# Side-chain changes in a minibinder against a Hamiltosporidium DUF933 protein

The binder covered a patch of the DUF933 domain-containing protein from Hamiltosporidium where nonpolar strand residues lay between a charged loop and a helical edge. The starting design, a 64-residue minibinder, met this surface with its first two helices. All structures and binding outcomes described here were computed, not measured.

Target sequence: MVRMGCGVLDLITYFTVGKDEVRSWKIRNKTLLPQAGGVIHTDFEKYFVAAEVFNYKDLHELGSEVEVRKKGKCYTKGKMYVVEDGDIIHFKFNAPKGGGGGKK

Starting binder sequence: GLAYPSNPEIMRLILKLLVQLIDVMRQRPEDAARVRRAINRAIRQKSVKQKIAALKAVLKELEQ

Predicted starting complex, target first:
């Protein structure tokens, strides 16, 4: 019998910038943007609007955020965006009154 | 409240440092925790001026 299940957790890492820290988050490969936000807090998935995404490759190749924006490569992404390893993501959501904010 | 502190120079430095951190994670993973902690220590400085100085110091060390 072959142990085929060991590879099902094909994980990638994305990053967020908060007021006090940068954090990394592990998600499965091929995870959509709202679901990726759900790892931080379920409200991010539930009330997802969009996210600003900086790709590691673009930042690395162009050397700075300023150059990335000049080339039009700082993208607002919607619910169908598939997260890539090394993405730096700022989520935007619209919670109703009483909805939770991101706790982590 | 994002990029908060919302100072553009702080955000610029953090993004540059995250690129360096990702490079470290891929090339020298044993150093990644130290680099991540140095970045977070810099972010947690009390004033904007102190944050910028600390972030620049970490970036300079990593760029050599």
């Amino acid at each position: 019998m072959v142990r085929m299940g060991c590879g099902v957790l094909d994980l990638i890492t994305y990053f967020t910038v908060g007021k006090d820290e940068v954090r990394s988050w592990k998600i499965r490969n091929k995870t959509l943007l709202p679901q990726a936000g759900g790892v931080i807090h379920t409200d991010f998935e539930k009330y997802f609007v969009a996210a600003e995404v900086f790709n590691y490759k673009d930042l690395h190749e162009l050397g700075s955020e300023v150059e990335v924006r000049k080339k039009g490569k700082c993208y607002t992404k919607g619910k169908m965006y598939v997260v890539e390893d090394g993405d730096i993501i700022h989520f935007k959501f619209n919670a109703p009154k009483g909805g939770g904010g991101g706790k982590k | 409240g994002l990029a908060y502190p919302s100072n553009p120079e702080i955000m610029r430095l953090i993004l540059k440092l995250l690129v360096q951190l990702i490079d470290v994670m891929r090339q020298r993973p044993e150093d990644a925790a130290r680099v991540r902690r140095a970045i977070n220590r810099a972010i947690r400085q009390k004033s904007v001026k102190q944050k910028i100085a600390a972030l620049k110091a970490v970036l300079k060390e990593l760029e050599q």

Each design was compared with the parent sequence, meaning the best design up to that point. Changes were made in pairs, so their individual effects could only be inferred.

## 1. I39D and N40S

The predicted outcome for I39D and N40S, both in helix 2, was a large loss. Binder Ile39 had rested on target Val22, while Asn40 had touched Glu21 and hydrogen-bonded to the Val22 backbone. The variant could not be placed reliably, although a charge against valine would plausibly be costly.

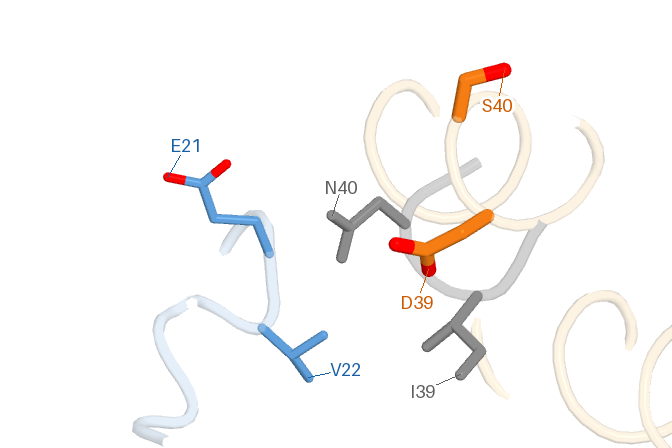
I39D and N40S laid onto the parent's pose near target Glu21 and Val22, with old side chains gray, new ones orange and target residues blue. These views use one predicted model apiece and draw its polar contacts as dashes; some don't hold up in repeat predictions, and the text doesn't count them.

## 2. L18Q and R26K

The variant with L18Q and R26K, in helix 1, was predicted to perform worse than the parent sequence. Gln18 stayed against target Phe15 and Ile88 but lost Val22, bringing a polar amide into nonpolar surroundings. Lys26 hydrogen-bonded to target Tyr56 but lacked arginine's salt bridge to Asp85.

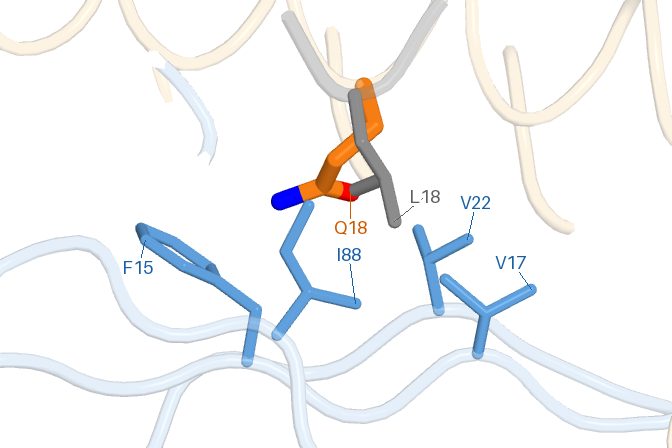
L18Q with target Phe15, Val17, Val22 and Ile88.

## 3. L2F and L15E

With L2F and L15E present, the modelled hold on the target loosened greatly. Phe2, in the N-terminal loop, made no lasting contact where leucine had made little. In helix 1, Glu15 gave up leucine's packing on target Phe54 and approached Glu65, where like charges probably repelled despite a new backbone hydrogen bond.

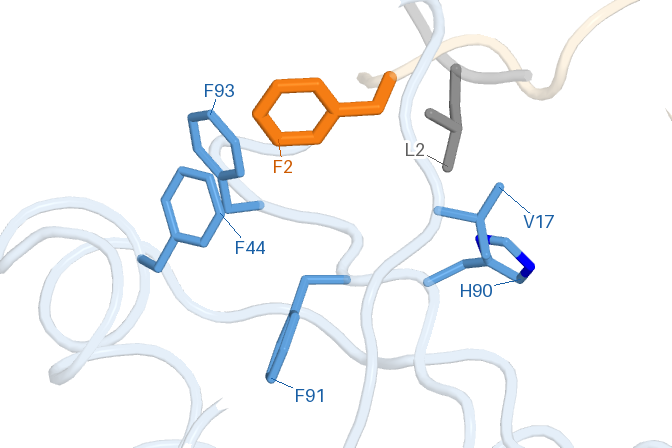
L2F with target Val17, His90 and Phe91.

## 4. V19S and R26I

The V19S and R26I changes severely compromised predicted affinity. Small, polar Ser19 lost valine's packing on target Leu59 and His60. Ile26 gave up both Tyr56 and the Asp85 salt bridge, leaving helix 1 with less support along the target's helical edge.

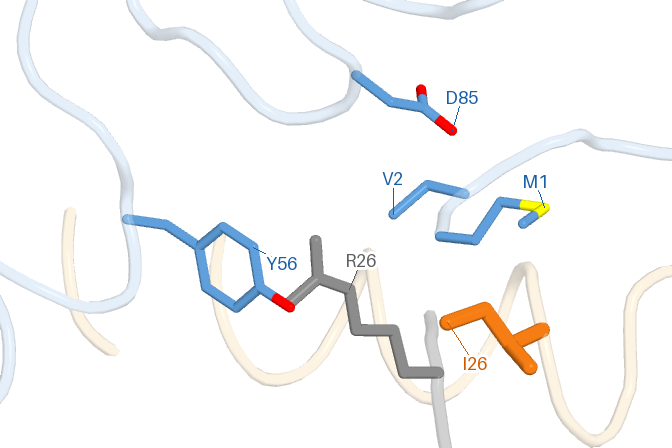
R26I with target Tyr56 and Asp85.

## 5. Y4H and L15H

With Y4H and L15H, the binder was expected to bind less avidly. Neither residue at loop position 4 engaged the target steadily. His15 retained target Phe54 and Glu65 and added Leu59, so lost contacts did not explain the decline; a polar ring may have suited the site less than leucine.

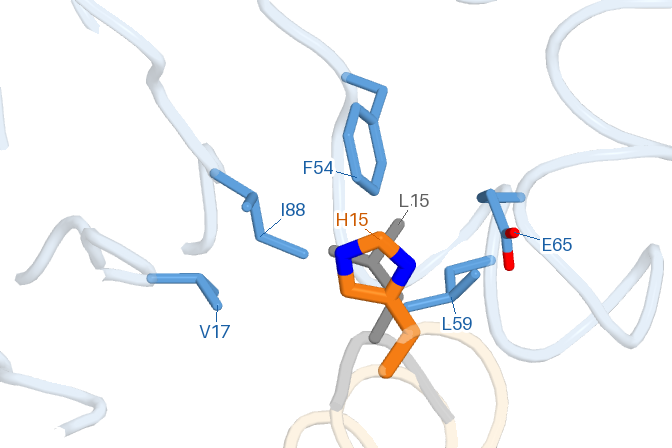
L15H with target Phe54, Leu59 and Glu65.

## 6. I14Y and N40M

The I14Y and N40M variant bound far less strongly than the parent sequence in the prediction, and no dependable pose emerged. Tyrosine may have been too bulky where Ile14, in helix 1, had met target Val17. Methionine's side chain could not donate asparagine's hydrogen bond to the Val22 backbone.

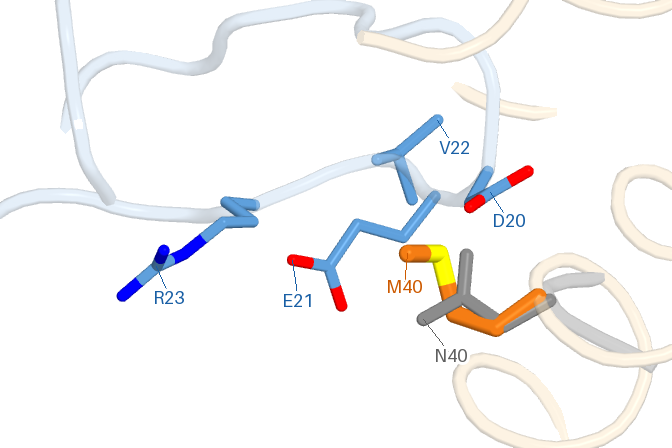
N40M laid onto the parent's pose near target Glu21 and Val22.

## 7. D23E and M25E

For D23E and M25E, in helix 1, the computed outcome was a loss. Binder position 23 remained marginal to the interface. Glu25 still touched target Phe15 and gained a salt bridge with target Lys26, which perhaps failed to repay placing a charge beside the aromatic ring.

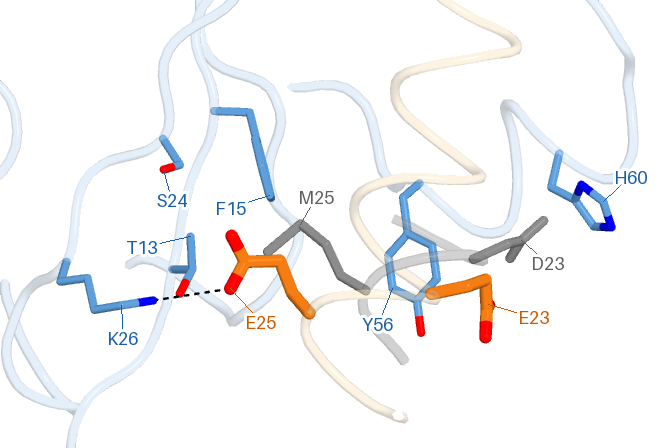
D23E and M25E with target Phe15, Lys26, Tyr56 and His60.

## 8. A3Y and R36L

Against the target, the A3Y and R36L variant was predicted to perform better than the parent sequence. Neither original residue had made steady contact. Tyr3 only grazed target His90, whereas Leu36, in helix 2, settled on Val22, plausibly extending the nonpolar interface. Binder Leu21 also gained target Phe15. Both changes were carried forward.

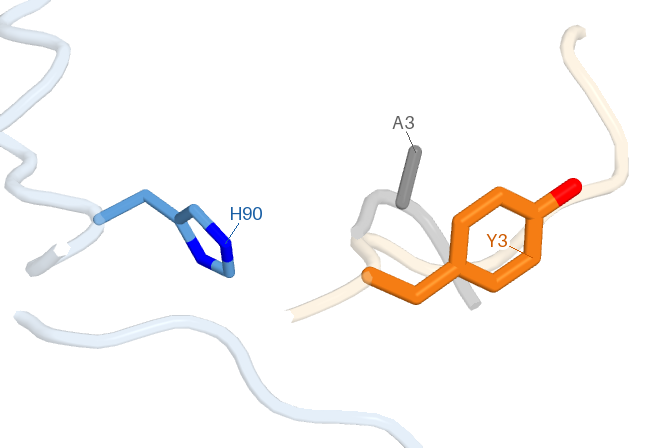
A3Y near target His90, with the old binder laid onto the new pose.

## 9. G1S and I43Y

Given G1S and I43Y, the predicted hold on the target tightened. Position 1 remained free of steady contact. In helix 2, Ile43 had touched target Asp20 and Glu21; Tyr43 also reached Val17, Lys19 and Val22 and hydrogen-bonded to the Gly18 and Lys19 backbone. A broad ring with a polar tip appeared to suit this loop. Both changes were kept.

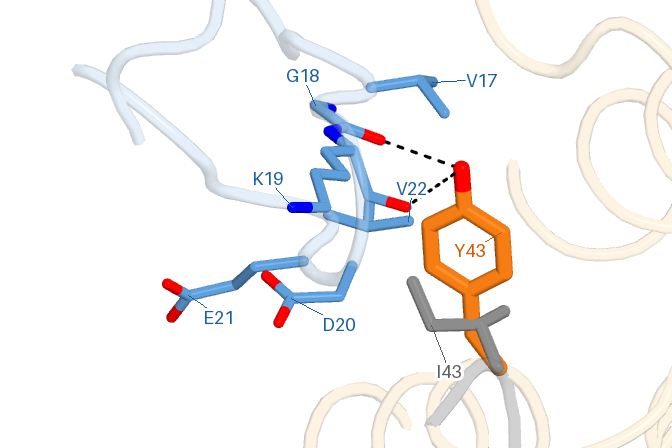
I43Y with target Val17 through Val22.

## 10. L21Y and M25E

The L21Y and M25E changes sharply reduced predicted affinity. Tyr21, in helix 1, lay on target Phe15 as leucine had. Glu25 again paired with target Lys26, but lost methionine's packing on Thr13 and Phe15. Binder Leu15 also lost target Phe54, suggesting a wider disturbance along the helix.

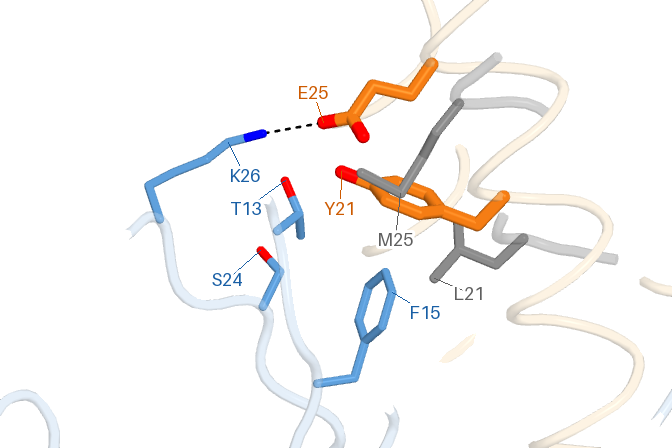
L21Y and M25E with target Thr13, Phe15 and Lys26.

## 11. L18M and Y43H

With L18M and Y43H, the binder was expected to bind much less avidly. Met18 preserved leucine's partners. His43 kept the backbone hydrogen bonds but no longer reached target Val17 or Val22, suggesting that those bonds could not replace tyrosine's nonpolar coverage.

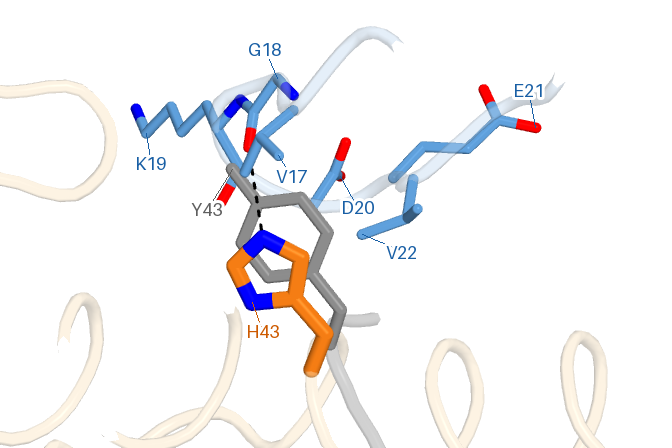
Y43H with target Val17 through Val22.

## 12. N40H and R44A

The N40H and R44A variant was predicted to bind far less strongly than the parent sequence. His40 touched target Glu21 but lost Val22 and its backbone hydrogen bond. Ala44, also in helix 2, could reproduce neither arginine's salt bridge to Glu21 nor its hydrogen bond to the Asp20 backbone.

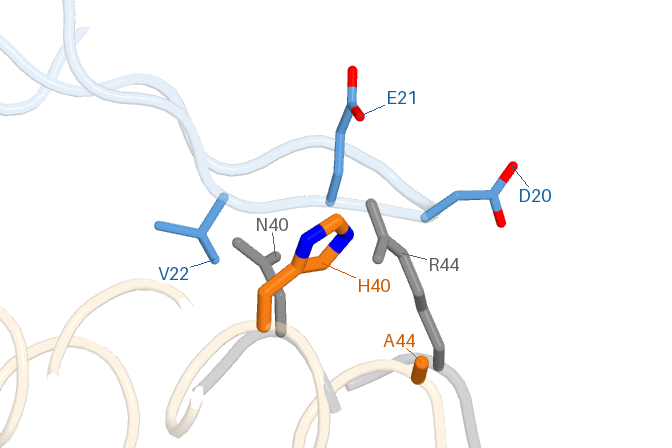
N40H and R44A with target Asp20, Glu21 and Val22.

## 13. Y3P and L55Q

The modelled outcome for Y3P and L55Q was a large loss. The contacts did not explain it: neither original residue held the target steadily in the parent, and Pro3 gained a main-chain hydrogen bond with target Lys19. Gln55, in helix 3, may have weakened the binder's own fold.

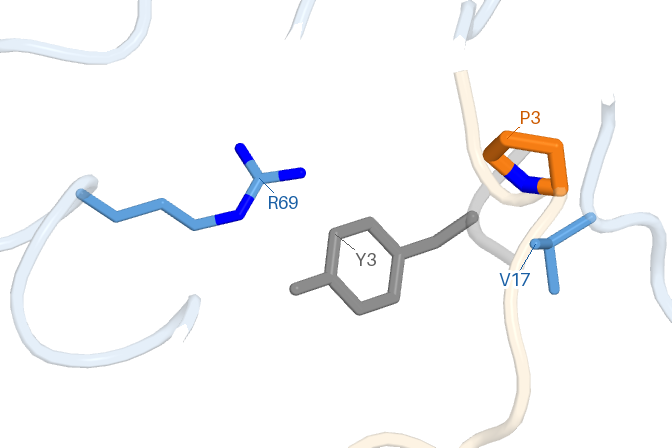
Y3P with target Val17 and Arg69.

## 14. D23E and Y43L

The D23E and Y43L variant performed far worse than the parent sequence in the prediction. Glu23 lost the hydrogen bond that Asp23 by then made to target Tyr56. Leu43 retained only Asp20 and Glu21, presumably because it lacked tyrosine's reach and hydroxyl.

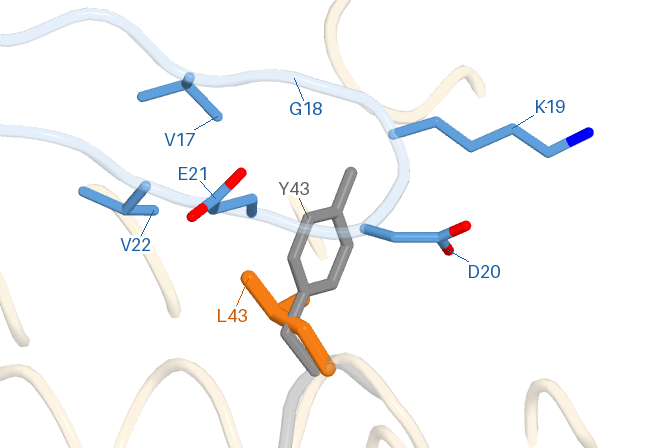
Y43L with target Val17 through Val22.

## 15. S1T and V19Y

With S1T and V19Y present, the computed hold loosened markedly. Thr1, like serine, made no steady contact. Tyr19 kept target Tyr56 but lost Leu59 and His60, while binder Asp23 and Arg26 both lost Tyr56. The ring was probably too large for valine's place.

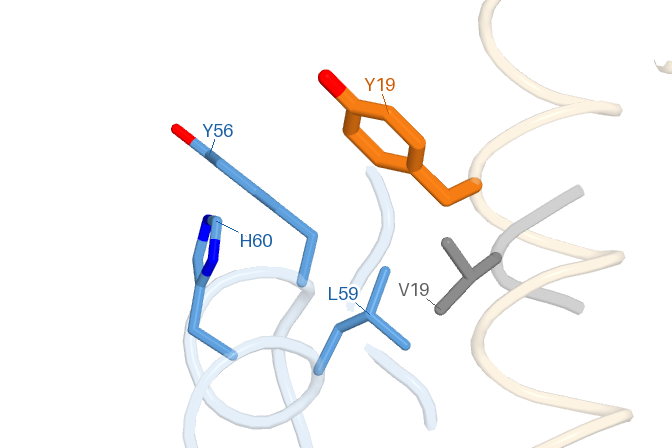
V19Y with target Tyr56, Leu59 and His60.

## 16. M11Y and R12S

The M11Y and R12S changes, in helix 1, boosted predicted affinity. Met11 had merely brushed target Phe54; Tyr11 lay against Phe54, Glu65 and His90 and hydrogen-bonded to His90. Position 12 had no steady partner before or after. Binder Leu2 also gained target Glu52, His90 and Phe91, suggesting that the tyrosine helped seat the N-terminal loop. Both changes were retained.

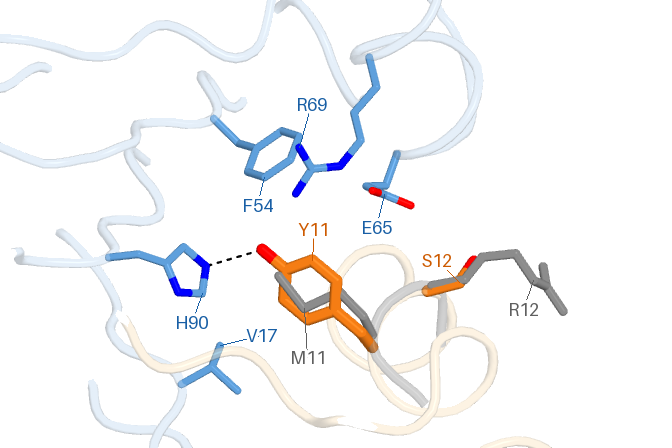
M11Y and R12S with target Phe54, Glu65 and His90.

## What the target asks of a binder

Design 16 was the best overall, combining G1S, A3Y, M11Y, R12S, R36L and I43Y. It was predicted to bind far better than the starting design, with a confidently modelled interface.

Final binder sequence: SLYYPSNPEIYSLILKLLVQLIDVMRQRPEDAARVLRAINRAYRQKSVKQKIAALKAVLKELEQ

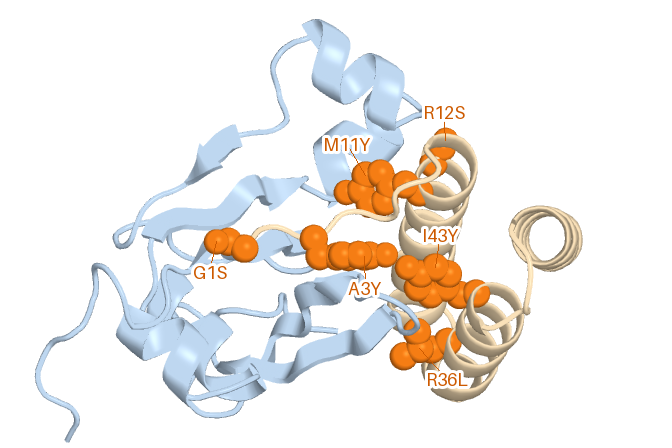
The final complex, with the target pale blue, the binder pale orange and side chains differing from the start as orange spheres.

The predictions favored an aliphatic face on the binder, comprising Ile14, Leu15, Leu18, Val19, Leu21, Ile22, Met25 and Leu36, over target Phe15, Val17, Val22, Phe54, Leu59 and Ile88. At its margins they favored tyrosines that both packed and hydrogen-bonded: Tyr11 at target His90 and Tyr43 along the Gly18 to Glu21 loop. The preferred polar anchors were binder Asn40 to the Val22 backbone, Asp23 to Tyr56, Arg26 to Asp85 and Arg44 to Glu21.

Within the limits of paired changes, the predictions argued against polar or charged residues in the aliphatic face, even where a salt bridge formed. They also disfavored bulky rings at binder positions 14, 19 and 21, smaller replacements for Tyr43, and changes to the polar anchors.